# Stepwise mutation of an antibody Fv against a phage gp6-like head-tail connector protein

Target, the phage gp6-like head-tail connector protein: MLELEVVKKHCRIEPDFTDDDSLLTLYIGAASRYVETWTRRKMYESETSEGYADDPDSILPGDDVKAAMLLLIGHWYENRETVSVGQAATDIPFTVESLLQPYKIYGI

Starting Fv, with its heavy chain (HC) and light chain (LC) each numbered sequentially: VH: QITLKESGPTLVKPTQTLTLTCSFSGFSLSTDEIDFGWIRQPPGKALEWLALIHANNGERHTTSLKTRLTISKDTSKNQVVLTMTNMDPVDTATYYCARLPTGGQPSDEEDFIWGQGTTVTVSS VL: ELVLTQPPSVSAAPGQKVTISCSGSSSDFVFLLISWYQQLPGTAPKLLIYDDNNRASGIPDRFSGSKSGTSATLGITGLQTGDEADYYCGTDDFSRGDHVFGGGTELTVL

Structure prediction before any mutation:
Amino acid sequence: MLELEVVKKHCRIEPDFTDDDSLLTLYIGAASRYVETWTRRKMYESETSEGYADDPDSILPGDDVKAAMLLLIGHWYENRETVSVGQAATDIPFTVESLLQPYKIYGI
Amino acid sequence: QITLKESGPTLVKPTQTLTLTCSFSGFSLSTDEIDFGWIRQPPGKALEWLALIHANNGERHTTSLKTRLTISKDTSKNQVVLTMTNMDPVDTATYYCARLPTGGQPSDEEDFIWGQGTTVTVSS
Amino acid sequence: ELVLTQPPSVSAAPGQKVTISCSGSSSDFVFLLISWYQQLPGTAPKLLIYDDNNRASGIPDRFSGSKSGTSATLGITGLQTGDEADYYCGTDDFSRGDHVFGGGTELTVL
Repeated sequence: MLELEVVKKHCRIEPDFTDDDSLLTLYIGAASRYVETWTRRKMYESETSEGYADDPDSILPGDDVKAAMLLLIGHWYENRETVSVGQAATDIPFTVESLLQPYKIYGI
Repeated sequence: QITLKESGPTLVKPTQTLTLTCSFSGFSLSTDEIDFGWIRQPPGKALEWLALIHANNGERHTTSLKTRLTISKDTSKNQVVLTMTNMDPVDTATYYCARLPTGGQPSDEEDFIWGQGTTVTVSS
Repeated sequence: ELVLTQPPSVSAAPGQKVTISCSGSSSDFVFLLISWYQQLPGTAPKLLIYDDNNRASGIPDRFSGSKSGTSATLGITGLQTGDEADYYCGTDDFSRGDHVFGGGTELTVL
């Protein structure tokens, strides 16, 4: 799973500056949900997670998925004062979609 | 050219089990990573999603009919099969199969193809 | 349970623009990806738009999709008599694991 320390480094936040930790933790959750909704897959922490072996629609947070999540979080953090959550969901960089495309399940 | 064709009975009595087959040409289940869905449309009414089977054999079924539906693939026959138990006159509809890409970028004419549909009447 | 609501019918003259709305019954609608389908009389449905605003292969750019808030919109410009059809929106109901269609909109070209 994506660690808060990695998120803070991506956003150029000092490790001992904790004022935004709760916001970034919220963004980690939102990014995970975005990945799940966009790909139509459930995210598991690892191959040993309960339910993973029996879920045909699973996704793991590998380096490509984590990169997509970091781009989302960085975008939201940079724009945190000017963009609503709903609007942020529609203004996603093309790179995010390119990283997630191999996992996308299309609905009817 | 990729084509899908639904086949099965056109008349079914109430309580009977309906089995529909989607046969296709221009691609192979054994070599292609393809998802398949079933949709129905009662006469003069809206589309209703029924079920989907993924290339990896994962299945989804519409919640209201979950206990009545089975979807499967037969790779050797290049077919997808829908079974629906305990048929009722309200199940009278045109039944469509459709194919969908799995992952990657959608291509031109090979993406999101529907069959022509088969009409099933449920009546005594 | 997610319900998608469309107007029962819309009409416009050839060459004009028409819009067809699709609204969701859940506040989560803004995060859902919307598809649009065309069903010409007596034919199987055909995908027009996927993922809110992407045209399917072979669909002319006079067809467009957009989404704002709890509503999605299919736009058709340069309306032609051959566009006379039923139009459906579709998306996922994530809470149930279902795919859902709207009730459909009959487009008449007058």

The structures and binding effects described here, however plausible, were computed and not measured.

## Step 1: LC L33V

LC L33V, in CDR-L1, ranked far worse than the starting design and was discarded. The leucine had rested against target W38, whereas the valine variant could not be placed on the target with confidence. A shorter, β-branched side chain may have been unable to reach the indole ring.

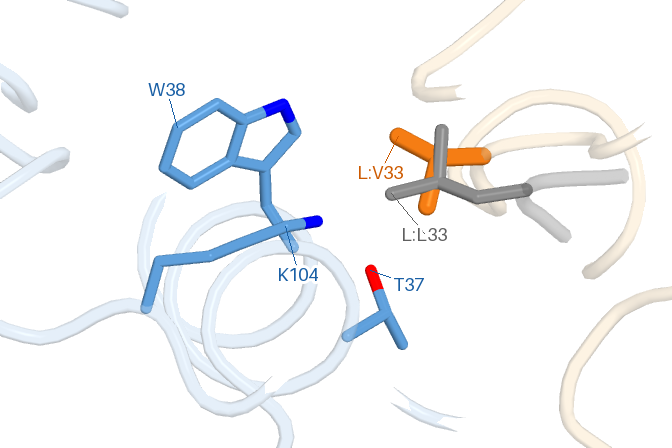
LC L33V is shown with the old side chain in gray, the new one in orange and target T37, W38 and K104 in blue. These views use one predicted model apiece and draw its polar contacts as dashes; the discussion ignores those that don't recur across predictions.

## Step 2: LC F31G + LC L33M

The CDR-L1 pair LC F31G + LC L33M was predicted to be harmful and was dropped. LC F31 had only grazed target T37 and V85, while LC L33 had lain against target W38. The variant gave no reliable binding geometry, and the effect of removing the ring could not be separated from that of replacing the leucine.

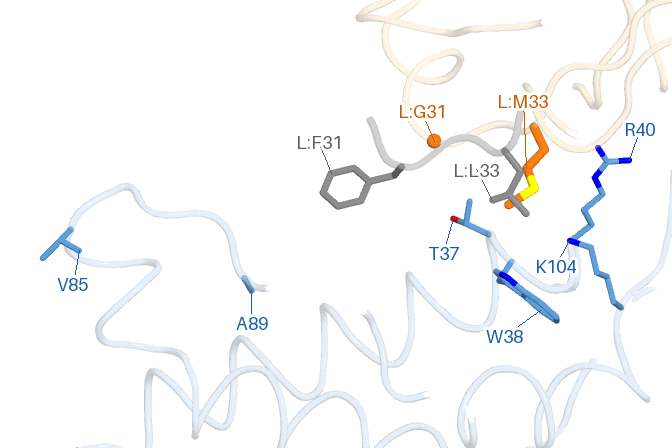
LC F31G + LC L33M is shown with target T37, W38, R40, V85, A89 and K104.

## Step 3: LC D28K

With LC D28K in CDR-L1, the Fv was expected to be a much weaker binder, so the starting design stood. The aspartate had formed a salt bridge with target R33, and the lysine variant yielded no dependable model of the complex. Reversing the charge probably turned attraction into repulsion.

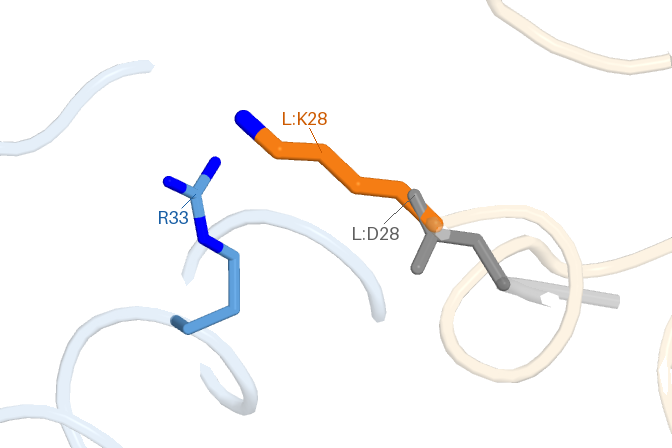
LC D28K is shown with target R33.

## Step 4: HC G103N

HC G103N, in CDR-H3, ranked about level with the starting design and was not kept. The glycine's main-chain hydrogen bond to the backbone of target K104 gave way to glancing contacts with target Q101, P102 and K104. Elsewhere, LC D92 gained packing against target R40. The lost bond appeared either dispensable or compensated.

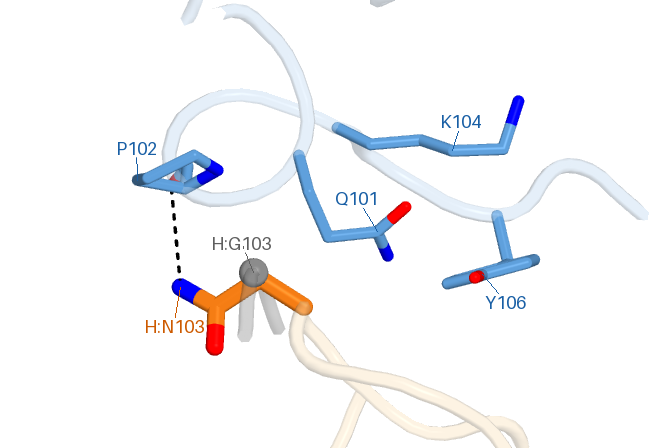
HC G103N is shown with target Q101, P102, K104 and Y106.

## Step 5: LC D92Y

LC D92Y, in CDR-L3, was predicted to be helpful and gave the best design so far. The aspartate's salt bridge with target R40 was replaced by tyrosine packing against the same arginine, while LC H99 lost its contact with target I108. An aromatic ring can lie along an arginine side chain and costs less to desolvate than a carboxylate, which may explain the gain.

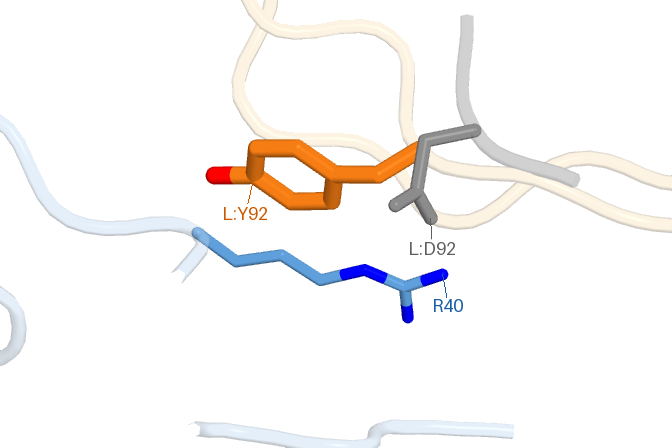
LC D92Y is shown with target R40.

## Step 6: HC L100P + LC F94L

HC L100P + LC F94L was inferior by the score to the LC D92Y design and was rejected. In CDR-H3, HC L100 had covered target G107 and I108, but proline retained only the latter. In CDR-L3, LC F94 had spanned target E36, R41 and K42, of which leucine retained only E36. HC G103 also lost its backbone bond to target K104. New packing of HC L52 and HC F112 on target I108 apparently did not compensate, and either mutation could have been responsible.

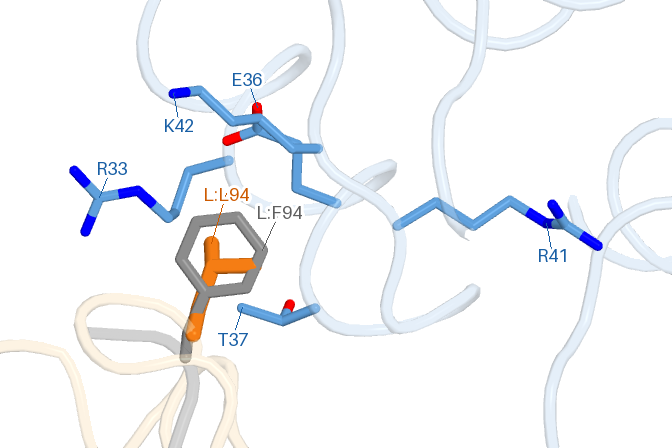
LC F94L is shown with target R33, E36, T37, R41 and K42.

## Step 7: HC S107P

HC S107P, in CDR-H3, ranked better and was carried forward alongside LC D92Y. The serine had made no lasting contact, whereas the proline lay against target Y106. HC G104 lost hydrogen bonds to target Q101 and Y106, HC P106 lost its packing on that tyrosine, and the HC Q105 backbone gained a bond to target Q101. Proline packs well against aromatic rings and restricts loop motion, and either property may have helped.

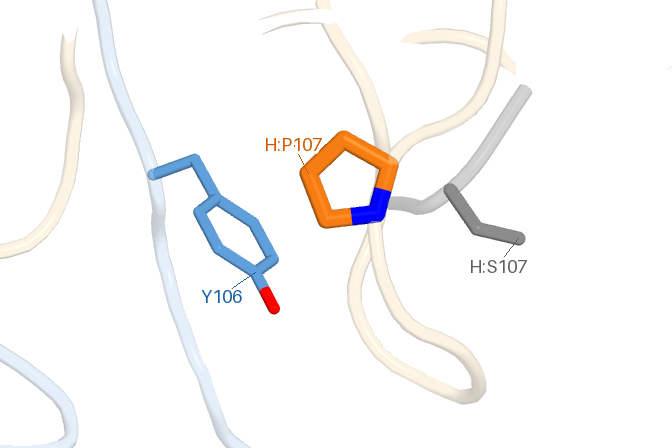
HC S107P is shown with target Y106.

## Step 8: HC P101V + LC F94T

HC P101V + LC F94T was predicted to be very harmful and was discarded. HC P101 had packed against target Y106, which valine only brushed. LC F94, in the best design so far, had covered target E36, T37 and R40, whereas threonine merely skimmed target R33, E36 and T37. HC H54 also lost contact with target I105, and HC G104 and HC Q105 lost backbone bonds to target Q101. Looser packing was a likely cause, though neither mutation was tested alone.

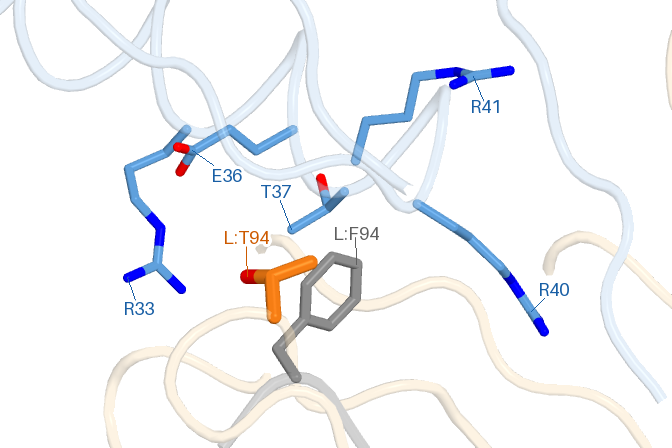
LC F94T is shown with target R33, E36, T37, R40 and R41.

## Step 9: HC Q105E

HC Q105E, in CDR-H3, was predicted to be harmless but offered no advantage and was not adopted. Glutamate preserved the hydrogen bond to target Q101, presumably because it was made through the binder's main chain. HC F112 gained contact with target I108 without evident benefit.

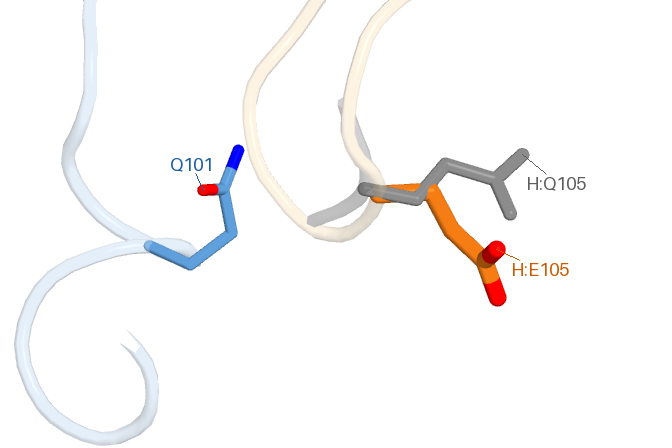
HC Q105E is shown with target Q101.

## Step 10: HC H54N

The CDR-H2 variant HC H54N was expected to be a weaker binder than the best design so far and was set aside. Asparagine kept the histidine's hydrogen bond to target D57 but not its packing against target I105. LC F31 gained contact with target R33. The result suggested that the imidazole mattered for its ring surface, beyond its hydrogen bonding.

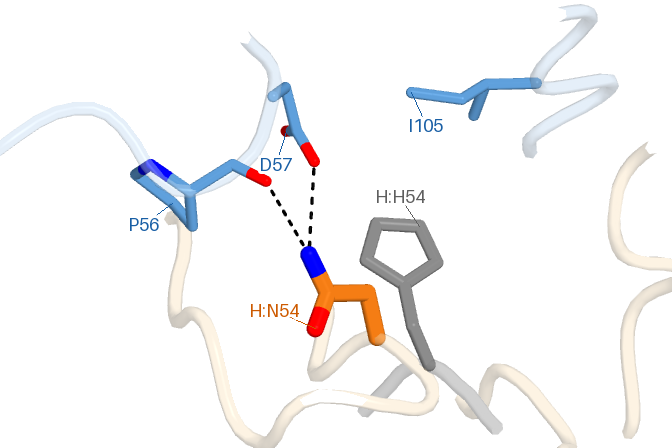
HC H54N is shown with target P56, D57 and I105.

## Step 11: HC E110D

HC E110D, in CDR-H3, was about equal by the score and was not retained. Neither residue engaged the target consistently, so shortening the side chain while keeping its charge probably mattered little to the interface.

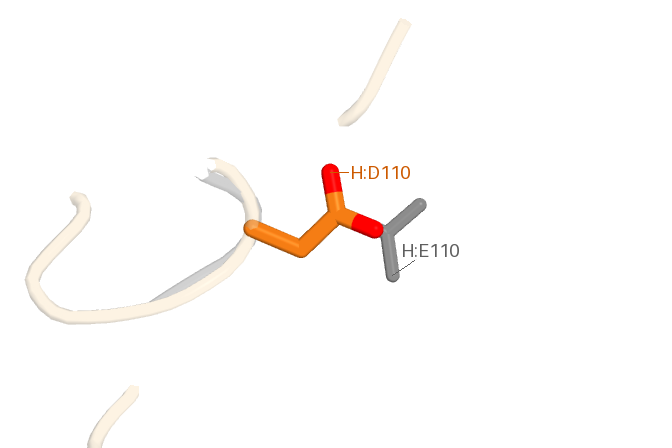
HC E110D is shown, with no target residue near enough to be drawn.

## Step 12: HC Q105Y

HC Q105Y ranked about the same as the best design so far, which stayed in place. The backbone hydrogen bond to target Q101 again survived. Amide, acidic and aromatic side chains had now fared alike here, consistent with a contact that depended on the main chain.

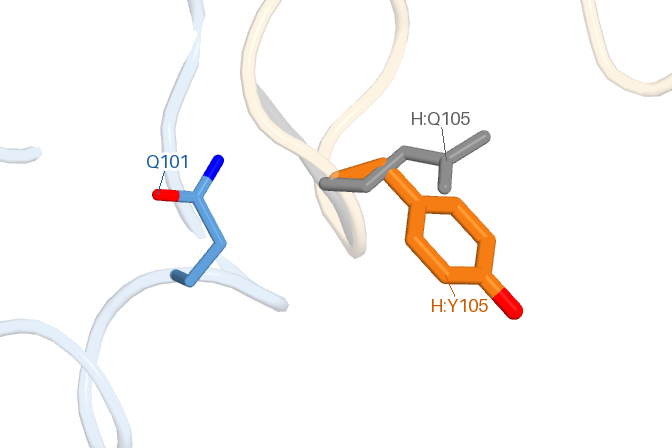
HC Q105Y is shown with target Q101.

## Step 13: LC F94D

LC F94D ranked worse and was rejected. The ring's packing on target E36, T37 and R40 was exchanged for a salt bridge with target R33 and a hydrogen bond to target T37, with the new carboxylate close to the like charge of target E36. HC R60 lost its salt bridge with target D55, and HC G104 left target Q101 to take over the backbone bond from HC G103 to target K104. LC V30 and LC F31 gained contacts with target G86 and V85, respectively. Lost aromatic packing and charge repulsion plausibly outweighed the new interactions.

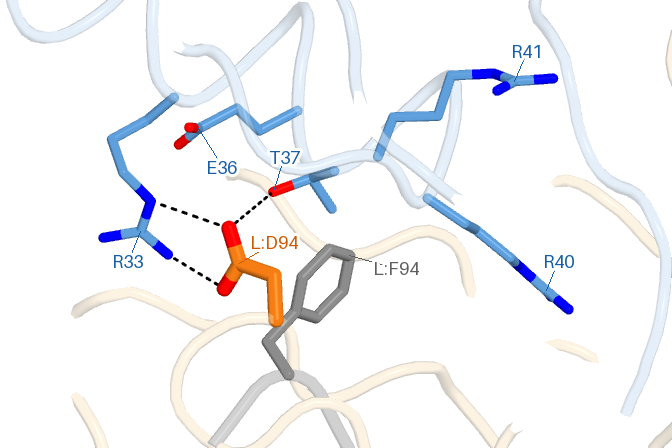
LC F94D is shown with target R33, E36, T37, R40 and R41.

## Step 14: HC G104E

HC G104E, in CDR-H3, was predicted to be neutral and was not carried forward. The glycine had bonded to the backbone of target Q101, whereas glutamate found no stable partner. HC Q105 also lost its bond to target Q101, but the HC G103 backbone gained one, suggesting that the loop could hold this residue in alternative ways.

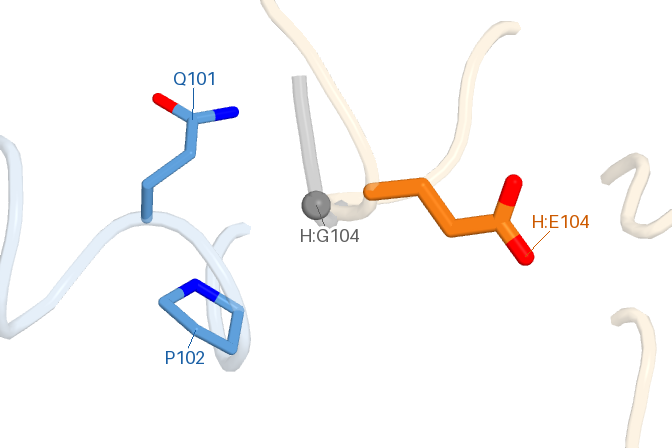
HC G104E is shown with target Q101 and P102.

## Step 15: HC G103W + HC F112L

The CDR-H3 pair HC G103W + HC F112L ranked on a par with the best design so far and was not kept. Tryptophan traded the glycine's backbone bond to target K104 for packing on target R41 and I105, while leucine gave up the phenylalanine's contact with target Y106. Around target I108, HC W49 gained a hydrogen bond and HC L52 gained packing, but HC I39 lost contact. HC H54 parted from target I105, and HC G104 bonded differently to target Q101. Gains and losses may have cancelled.

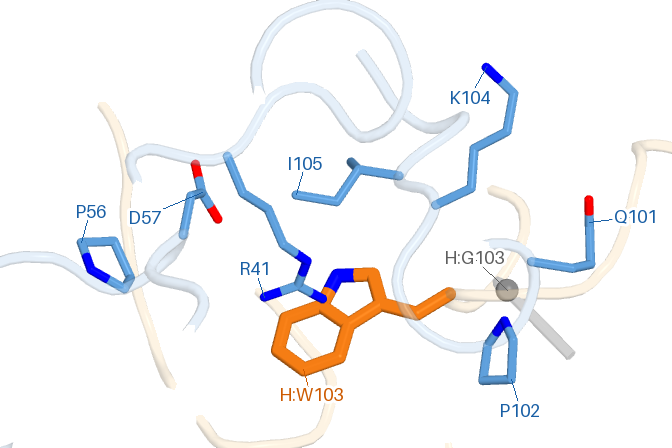
HC G103W is shown with target residues including R41, K104 and I105.

## Step 16: HC A55S

HC A55S, in CDR-H2, left the ranking essentially unchanged and was not adopted. Neither alanine nor serine made a persistent contact, so the added hydroxyl seemed to have no partner on the target. LC F31 gained packing against target R33 with no apparent effect.

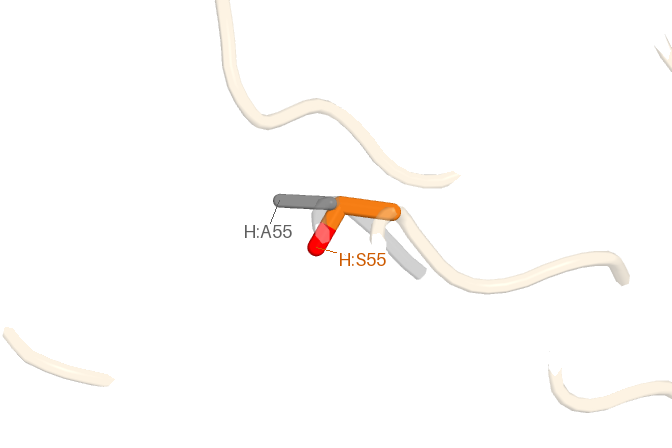
HC A55S is shown, with no target residue within drawing distance.

## Step 17: LC V30G + LC G97R

LC V30G + LC G97R was superior by the score and was retained. In CDR-L1, neither valine nor glycine at LC position 30 held a steady contact. In CDR-L3, LC G97 had also lacked one, but arginine formed a salt bridge with target D55 and a hydrogen bond to the backbone of target D57. A long cationic side chain suited this acidic loop and offered a plausible explanation, although no variant separated the two mutations.

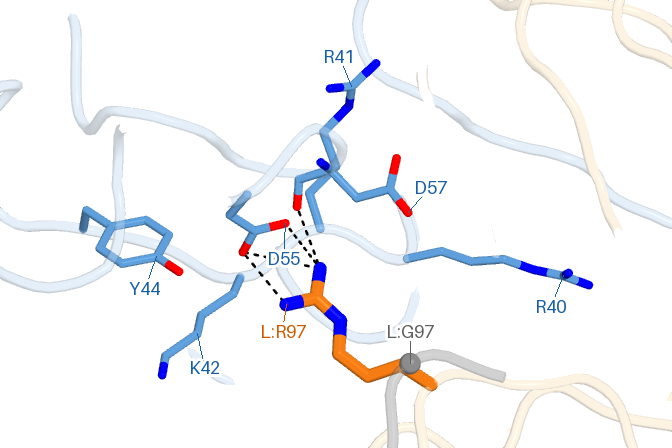
LC G97R is shown with target R40, R41, K42, Y44, D55 and D57.

## Final design: HC S107P + LC V30G + LC D92Y + LC G97R

The best design overall ranked far better than the start and had this sequence: VH: QITLKESGPTLVKPTQTLTLTCSFSGFSLSTDEIDFGWIRQPPGKALEWLALIHANNGERHTTSLKTRLTISKDTSKNQVVLTMTNMDPVDTATYYCARLPTGGQPPDEEDFIWGQGTTVTVSS VL: ELVLTQPPSVSAAPGQKVTISCSGSSSDFGFLLISWYQQLPGTAPKLLIYDDNNRASGIPDRFSGSKSGTSATLGITGLQTGDEADYYCGTYDFSRRDHVFGGGTELTVL

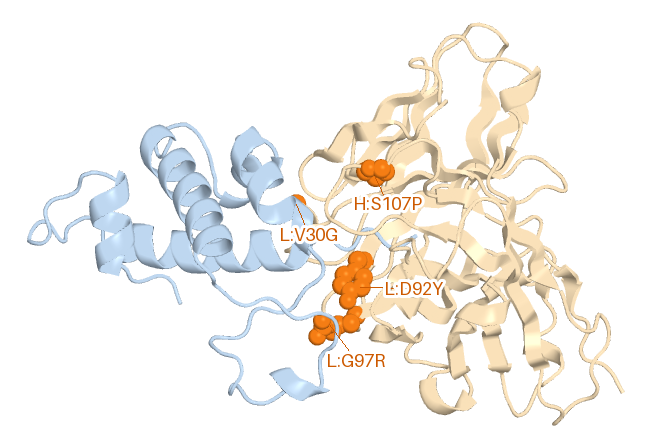
The final complex is shown with the target in pale blue, the binder in pale orange and the side chains that differ from the start as orange spheres.

## What the predictions favored

The modelled interface enclosed the target's C-terminal residues in nonpolar and aromatic side chains. HC I39, W49, L100, F112 and W114, with LC Y37, surrounded target I108, while HC P101, P107 and F112, with LC Y50, met target Y106. Of these, only the proline at HC position 107 was supported by a single mutation. Nearby, the predictions favored rings and well-fitting hydrophobic groups: LC Y92 on target R40, LC F94 beside target E36, HC H54 on target I105 and LC L33 on target W38.

They also favored complementary charge, most clearly an acid at LC position 28 facing target R33. LC D51 paired with target K104, and HC R60 and LC R97 faced the acidic loop at target D55 and D57, although their individual contributions were not isolated. A salt bridge was not always preferable, since aromatic residues outranked salt-bridging aspartates at LC positions 92 and 94.

HC positions 55, 103, 104, 105 and 110 tolerated the mutations tried without benefit. The changes to avoid, as predicted, were a positive charge at LC position 28, a shorter side chain at LC position 33, and loss of the ring at HC position 54 or LC position 94.